# Mutating a minibinder against a DUF1904 domain-containing protein

The target was a DUF1904 domain-containing protein.

Target sequence: MPFVRFTGFEKNVVETAAPAIIECISGIANIPEEIVKIELLHVEKITNSPRSVEIFMFPREEEKHHAIAENINRILEDLGCPHTHIFYVLLNPSLYYKEGQPLKRIPAKTPPEIRL

Starting binder: GETPESIFEAVMAQRDSLSLPELLAELRRRMRRYRAANRDRLSPVEGSRLYTELFRRVVRAMR

Co-folded model of the target and the binder:
């Protein structure tokens, strides 16, 4: 399920960071790498804004959210992107749809196939 | 077995033949094997932090 959207970045930076960010989210949240989407948004800034990373995902333990954000920030700092703002959009699994169908029944657990 | 230092050294040994993206891909493959072999000793968070640290070291070494 996760979508990771980058605003204010050069494409080559996101391409270089993407494998590490995918590995981080997949490992910490225990989900398949194939479902982590890395996207670059092209926006016109109206006011001054920092680079940002917006992470759409299902809720996890607070410590996991902290660890993911910390790792992403550290990766981006060394790629020339300090001062990045990272934030989550936490989604309700019961209101997530593929091809018009809700994600299969309310998850009981976080196996890779259900709580994604 | 492999260690984090031996993995870093093995990746950097290829720096004259591989681009930064290729070196990072090699790191990813080796770290995946290492973390799988050490799953009983490394939590997912610890494994990700370790991978992130080595990633940053490779990037810094190639500046």
């Amino acid at each position: 399920m996760p979508f990771v959207r980058f605003t204010g970045f050069e494409k080559n930076v996101v391409e270089t960071a993407a494998p590490a960010i995918i590995e981080c989210i997949s490992g910490i949240a225990n989900i398949p790498e194939e479902i982590v989407k890395i996207e670059l948004l092209h926006v016109e800034k109206i006011t001054n804004s920092p680079r940002s990373v917006e992470i759409f995902m299902f809720p996890r333990e607070e410590e996991k959210h902290h660890a993911i954000a910390e790792n992403i920030n550290r990766i981006l700092e060394d790629l020339g992107c300090p001062h990045t703002h990272i934030f989550y959009v936490l989604l309700n699994p019961s209101l997530y749809y593929k091809e018009g169908q809700p994600l299969k029944r309310i998850p009981a657990k976080t196996p890779p196939e259900i709580r994604l | 077995g492999e260690t984090p230092e031996s993995i870093f050294e093995a990746v950097m040994a290829q720096r004259d033949s591989l681009s930064l993206p290729e070196l990072l891909a090699e790191l990813r493959r080796r770290m995946r094997r290492y973390r799988a072999a050490n799953r009983d000793r490394l939590s997912p968070v610890e494994g990700s932090r370790l991978y992130t640290e080595l990633f940053r070291r490779v990037v810094r070494a190639m500046r």

None of these binders was made or assayed; all structures and binding effects are computed predictions.

## Mutant 1

With S48→H/F55→L, predicted affinity fell sharply, and the starting design remained the incumbent. On the binder's third helix, S48 had rested against target I28, and F55 against target A20 and I75. The mutant could not be placed reliably. Histidine may have fitted poorly, or leucine covered too little hydrophobic surface, but the effects were not separable.

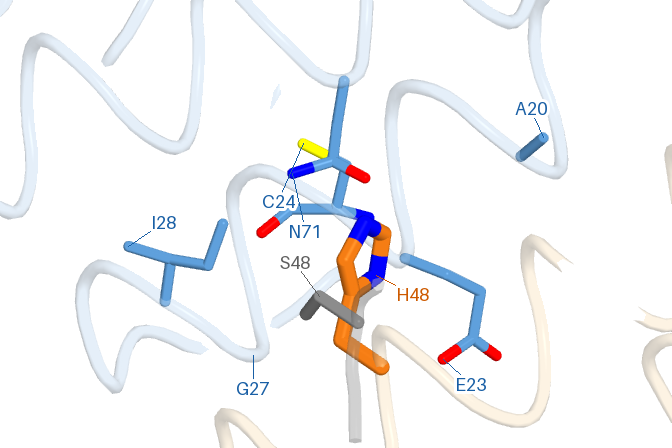
S48→H near target C24, I28 and N71, with the old side chain gray, the new one orange and target residues blue. These views use one predicted model apiece and draw its polar contacts as dashes; the discussion ignores those that don't recur across predictions.

## Mutant 2

R28→L, on the second helix, left the ranking about level and was not kept. The arginine had touched target P19 and formed salt bridges with E23 and E33; leucine simply leaned on E23. Those bridges seemed dispensable, perhaps because binder R32 could pair with the same glutamates.

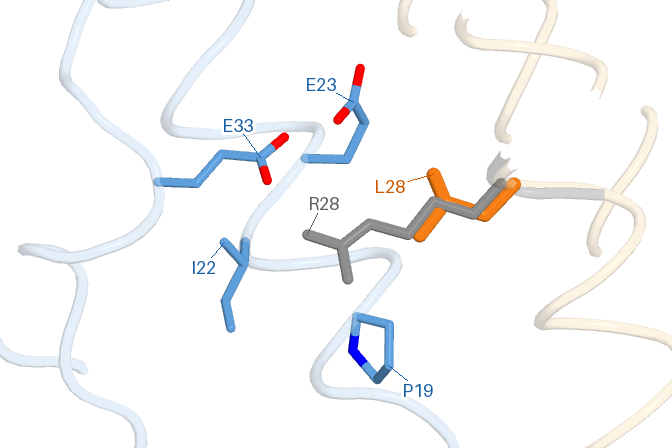
R28→L beside target P19, E23 and E33.

## Mutant 3

S48→M was predicted to strengthen binding and became the incumbent. Serine had reached only target I28, whereas methionine lay across E23, C24 and I28, suggesting that a longer, flexible, nonpolar chain filled unused space. Elsewhere, binder R35 settled against target E23 and binder T52 gained a hydrogen bond to target N71, although binder R56 lost its bond to the target's R74 backbone.

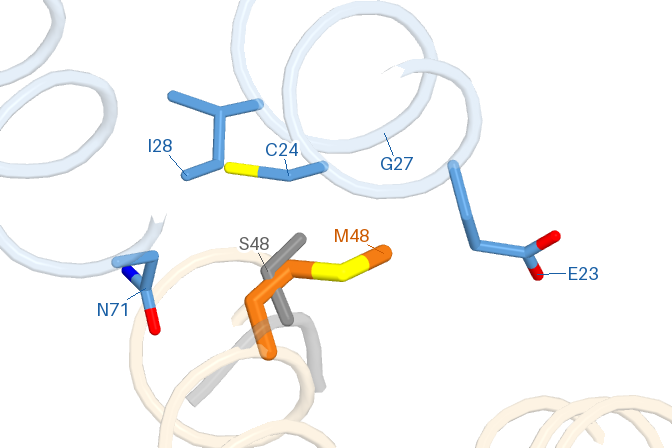
S48→M among target E23, C24, G27 and I28.

## Mutant 4

R49→E/R56→M ranked far below the incumbent. Both arginines projected from the third helix toward target carboxylates, R49 pairing with E70, and R56 with E77 and D78. No dependable binding mode emerged for the mutant. Although both had sat near the target's positive R74, losing their salt bridges probably outweighed any relief from repulsion.

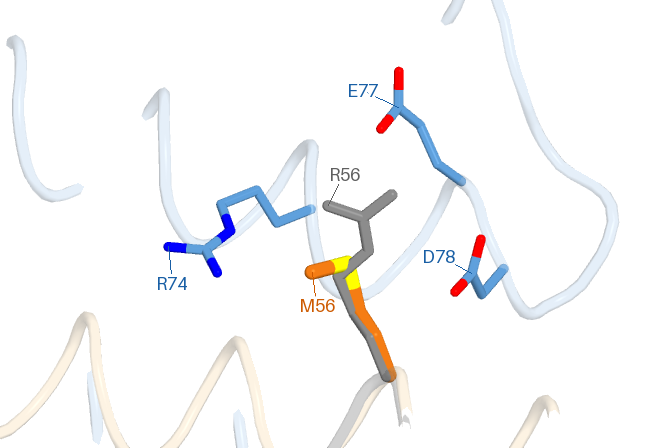
R56→M, laid onto the incumbent's pose, near target R74, E77 and D78.

## Mutant 5

The modelled interface deteriorated badly with R32→K/T52→E, leaving the binder's position uncertain. Binder R32 had bridged to target E23 and E33, while binder T52 had hydrogen-bonded to target N71 and R74 and touched I75. Lysine preserved the charge, so a carboxylate beside hydrophobic I75 was the likelier culprit, though it was not tried alone.

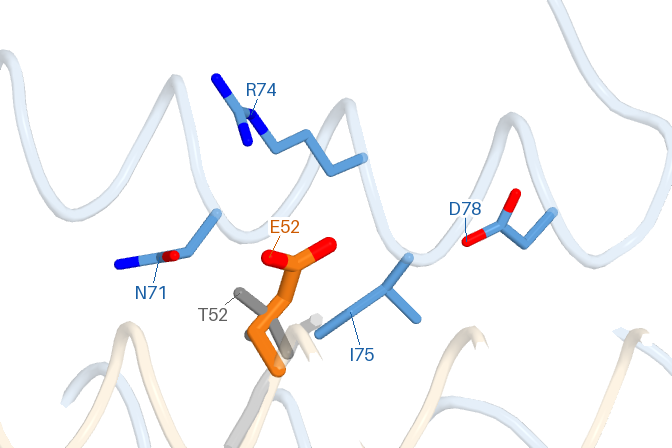
T52→E with target N71, R74 and I75.

## Mutant 6

R28→Y/Y51→Q was expected to hurt binding severely, and gave no trustworthy complex. It removed both the salt bridges of binder R28 and the third-helix ring that had covered target A20 and E23. Since leucine had been tolerated at position 28, the trouble more plausibly lay in tyrosine's bulk there or in the missing ring at 51.

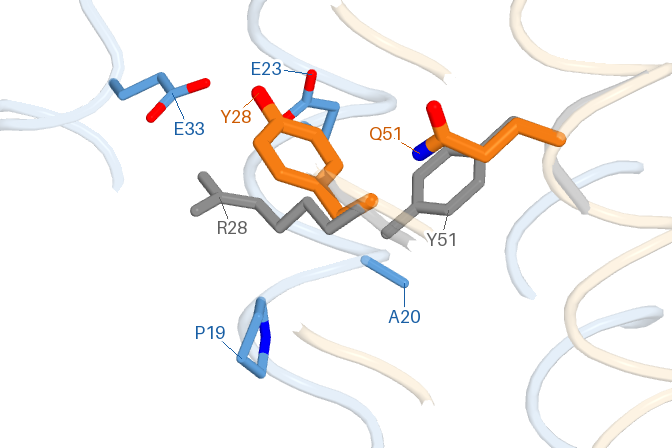
R28→Y/Y51→Q, superimposed on the incumbent's pose, with target P19, A20, E23 and E33.

## Mutant 7

Predicted affinity dropped steeply for M48→E/F55→R. In the incumbent, M48 lay on target E23, C24 and I28, and F55 on target A20, I75 and L79. The mutant found no convincing placement, presumably because charged groups are costly to bury against such largely nonpolar patches.

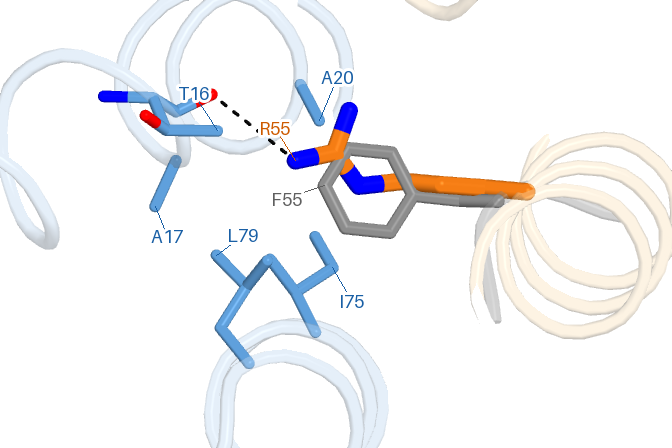
F55→R facing target A20, I75 and L79.

## Mutant 8

F55→I alone ranked much lower, with no well-defined bound arrangement. Isoleucine kept the position hydrophobic, so that property was apparently insufficient. Its shorter, β-branched side chain probably could not span target A20, I75 and L79 as the phenyl ring had.

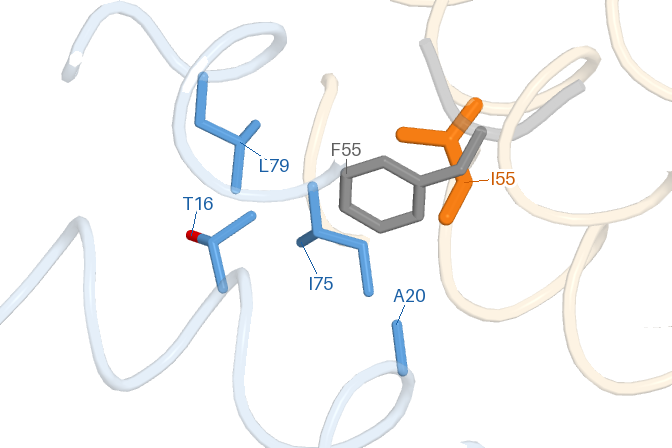
F55→I beside target T16, A20, I75 and L79.

## Mutant 9

M48→W was predicted to weaken binding greatly. Its contacts could not be read reliably, but a rigid indole may have been too large for the space methionine occupied against target E23, C24 and I28. The earlier gain at this position thus seemed to depend on shape as well as hydrophobicity.

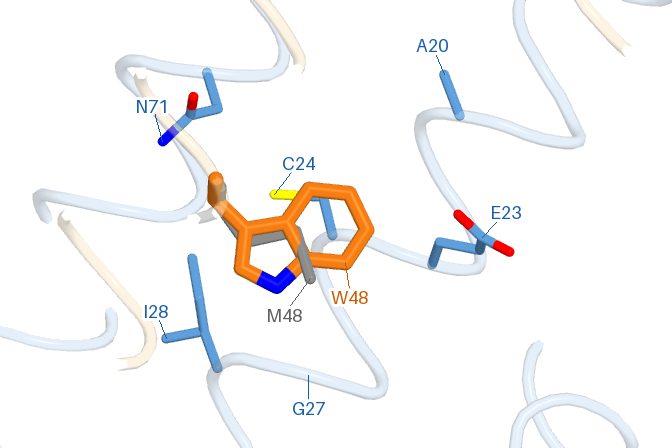
M48→W amid target E23, C24, G27 and I28.

## Mutant 10

After F55→A, the modelled interface deteriorated drastically and no credible docking remained. A methyl group could hardly replace the ring against target A20, I75 and L79. As with isoleucine, the likely problem was an underfilled hydrophobic patch.

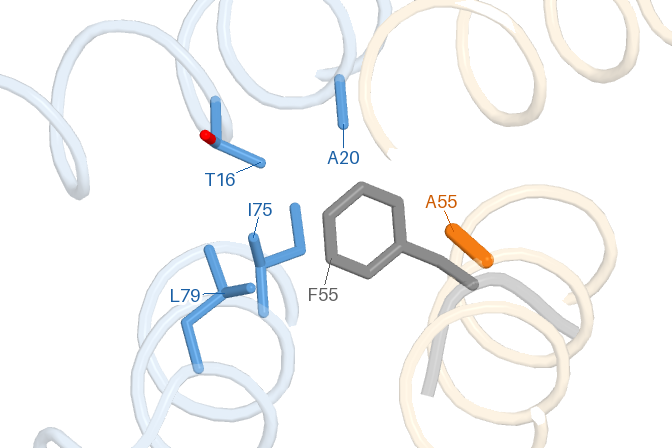
F55→A opposite target A20, I75 and L79.

## Mutant 11

M48→Q/R60→H ranked far lower. Glutamine still met target C24 and I28 but traded E23 for N71, while binder T52 slipped from its packing against target N71 and I75 toward R74. Late in the third helix, histidine only grazed target D78, where arginine had made a salt bridge. Either the added polarity at 48 or the lost ion pair could have been responsible.

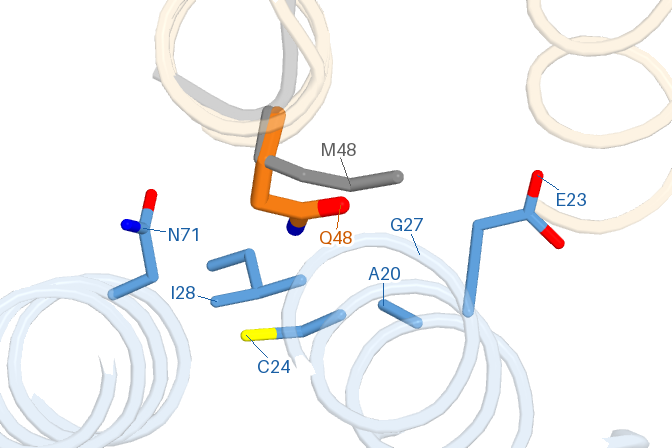
M48→Q near target E23, C24, I28 and N71.

## Mutant 12

A large fall in predicted affinity followed R56→A/R60→K. Alanine still touched target D78 but gave up the bridges to E77 and D78, and lysine found no lasting partner despite its charge. The link from binder R49 to target E70 also disappeared. This acidic stretch appeared to favor arginine's reach and forked hydrogen bonding at one or both positions.

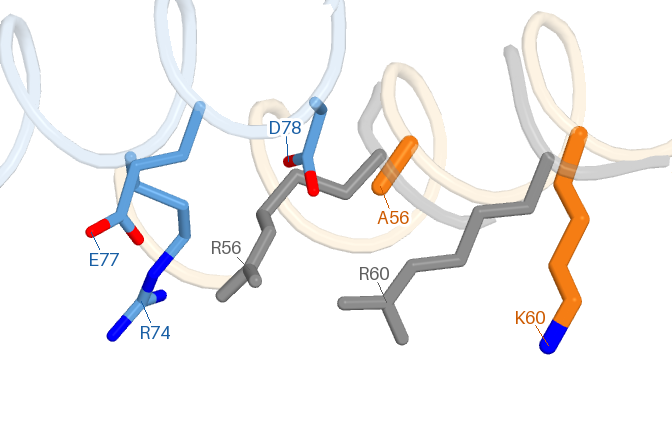
R56→A/R60→K alongside target R74, E77 and D78.

## Mutant 13

With F8→Y/T52→V, predicted affinity rose sharply, and both mutations joined M48 in the incumbent. Valine gave up threonine's hydrogen bonds but nestled against target N71, R74 and I75. Binder R56 regained its bond to the target's R74 backbone, and binder R63 its salt bridge to target D78.

Position 8, on the first helix, made no persistent target contact before or after. Swapping a hydroxyl for a methyl beside I75 was therefore the more natural explanation, although an indirect contribution from Y8 could not be excluded.

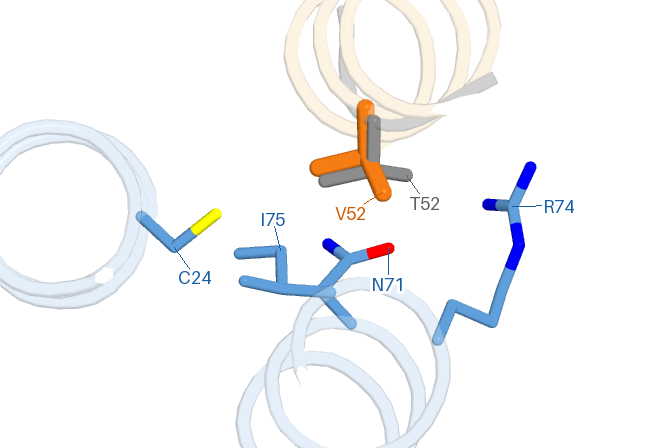
T52→V against target N71, R74 and I75.

## Mutant 14

R49→W/L54→G ranked higher, and both third-helix mutations were carried forward. Position 49 lost its salt bridge to target E70, but tryptophan lay against target R74 and hydrogen-bonded to it through its own backbone. An aromatic face may have suited that cation better than another arginine did. Neither leucine nor glycine at 54 engaged the target steadily, so the contacts left that mutation's role unexplained.

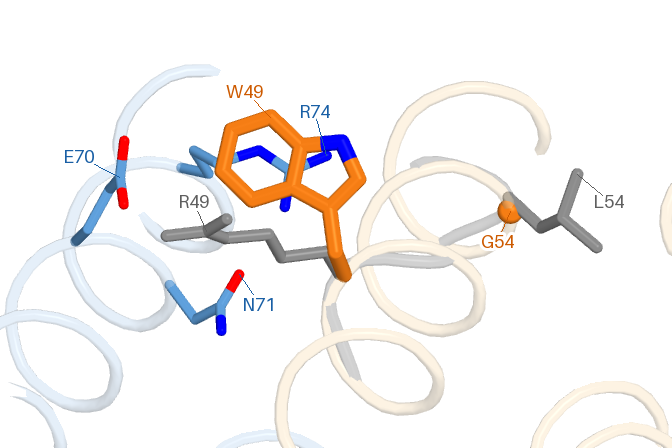
R49→W/L54→G with target E70, N71 and R74.

## Mutant 15

M48→E/F55→R, repeated on the newer incumbent, was again expected to hurt greatly and produced no reliable complex. Binder M48 by now also touched target G27, and F55 still covered target A20, I75 and L79. The intervening gains evidently could not offset charging both sites; glutamate may also have been repelled by target E23.

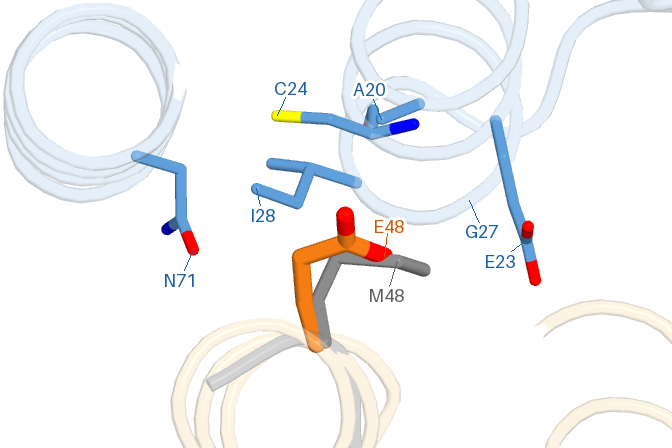
M48→E among target E23, C24, G27 and I28.

## Mutant 16

V59→S was predicted to weaken binding, though less drastically. Near the end of the third helix, valine had contacted target D78 and L79; serine kept only D78. Binder M48 also lost target G27, and binder R63 its hydrogen bond to the D78 backbone. Valine's methyl groups probably helped seat this end of the helix on L79.

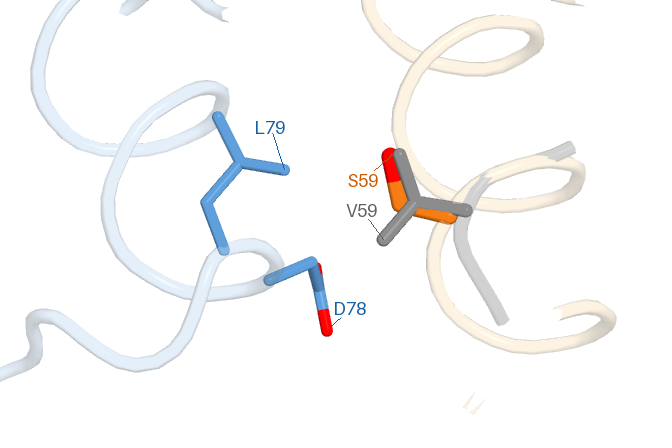
V59→S next to target D78 and L79.

## Mutant 17

E53→K/F55→I ranked far beneath the incumbent, with its placement unresolved. Binder E53 had formed a salt bridge with target R74, which lysine would tend to repel. However, F55→I had been very damaging by itself in an earlier background, so the charge reversal could not be judged.

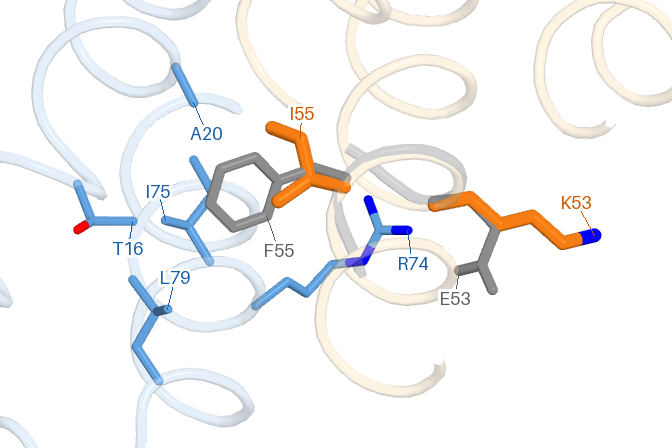
E53→K/F55→I, overlaid on the incumbent's pose, with target A20, R74, I75 and L79.

## Mutant 18

R28→Y/R32→A lowered predicted affinity severely and left no clear binding geometry. Both second-helix arginines had paired with target E23 and E33. Losing R28 alone had been tolerated earlier, so this acidic pair may have needed at least one of them, although tyrosine's bulk was again a possible cause.

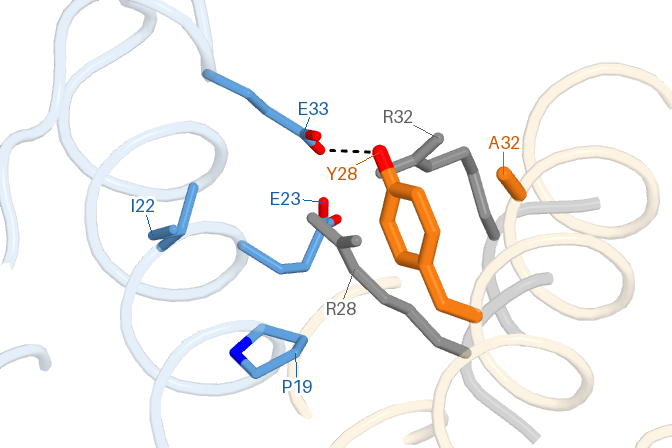
R28→Y/R32→A near target P19, E23 and E33.

## What the predictions favored

The best design was mutant 14, which carried F8→Y/S48→M/R49→W/T52→V/L54→G. It ranked far above the start, and its interface was modelled with confidence.

Final binder: GETPESIYEAVMAQRDSLSLPELLAELRRRMRRYRAANRDRLSPVEGMWLYVEGFRRVVRAMR

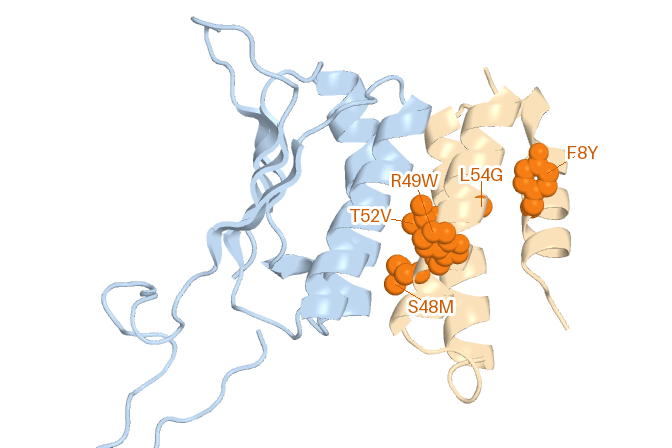
The final complex, with the target pale blue, the binder pale orange and side chains that differ from the start as orange spheres.

The predictions favored a closely fitted nonpolar stripe along the binder's third helix: flexible methionine at 48 over target C24 and I28, valine at 52 beside I75, phenylalanine at 55 across A20, I75 and L79, and valine at 59 on L79. Binder Y51 covered target A20, and W49 lay against target R74. Support for W49, Y51 and V52 came only from paired mutations.

Around that stripe, they favored arginines facing acids: binder R28, R32 and R35 toward the target's E23 and E33 patch, and binder R56, R60 and R63 toward its E77 and D78 patch. Of these, R28 could give way to leucine. The changes to avoid, by these predictions, were smaller side chains at 55, tryptophan at 48, serine at 59, charges within the stripe, and replacing both R28 and R32 or both R56 and R60.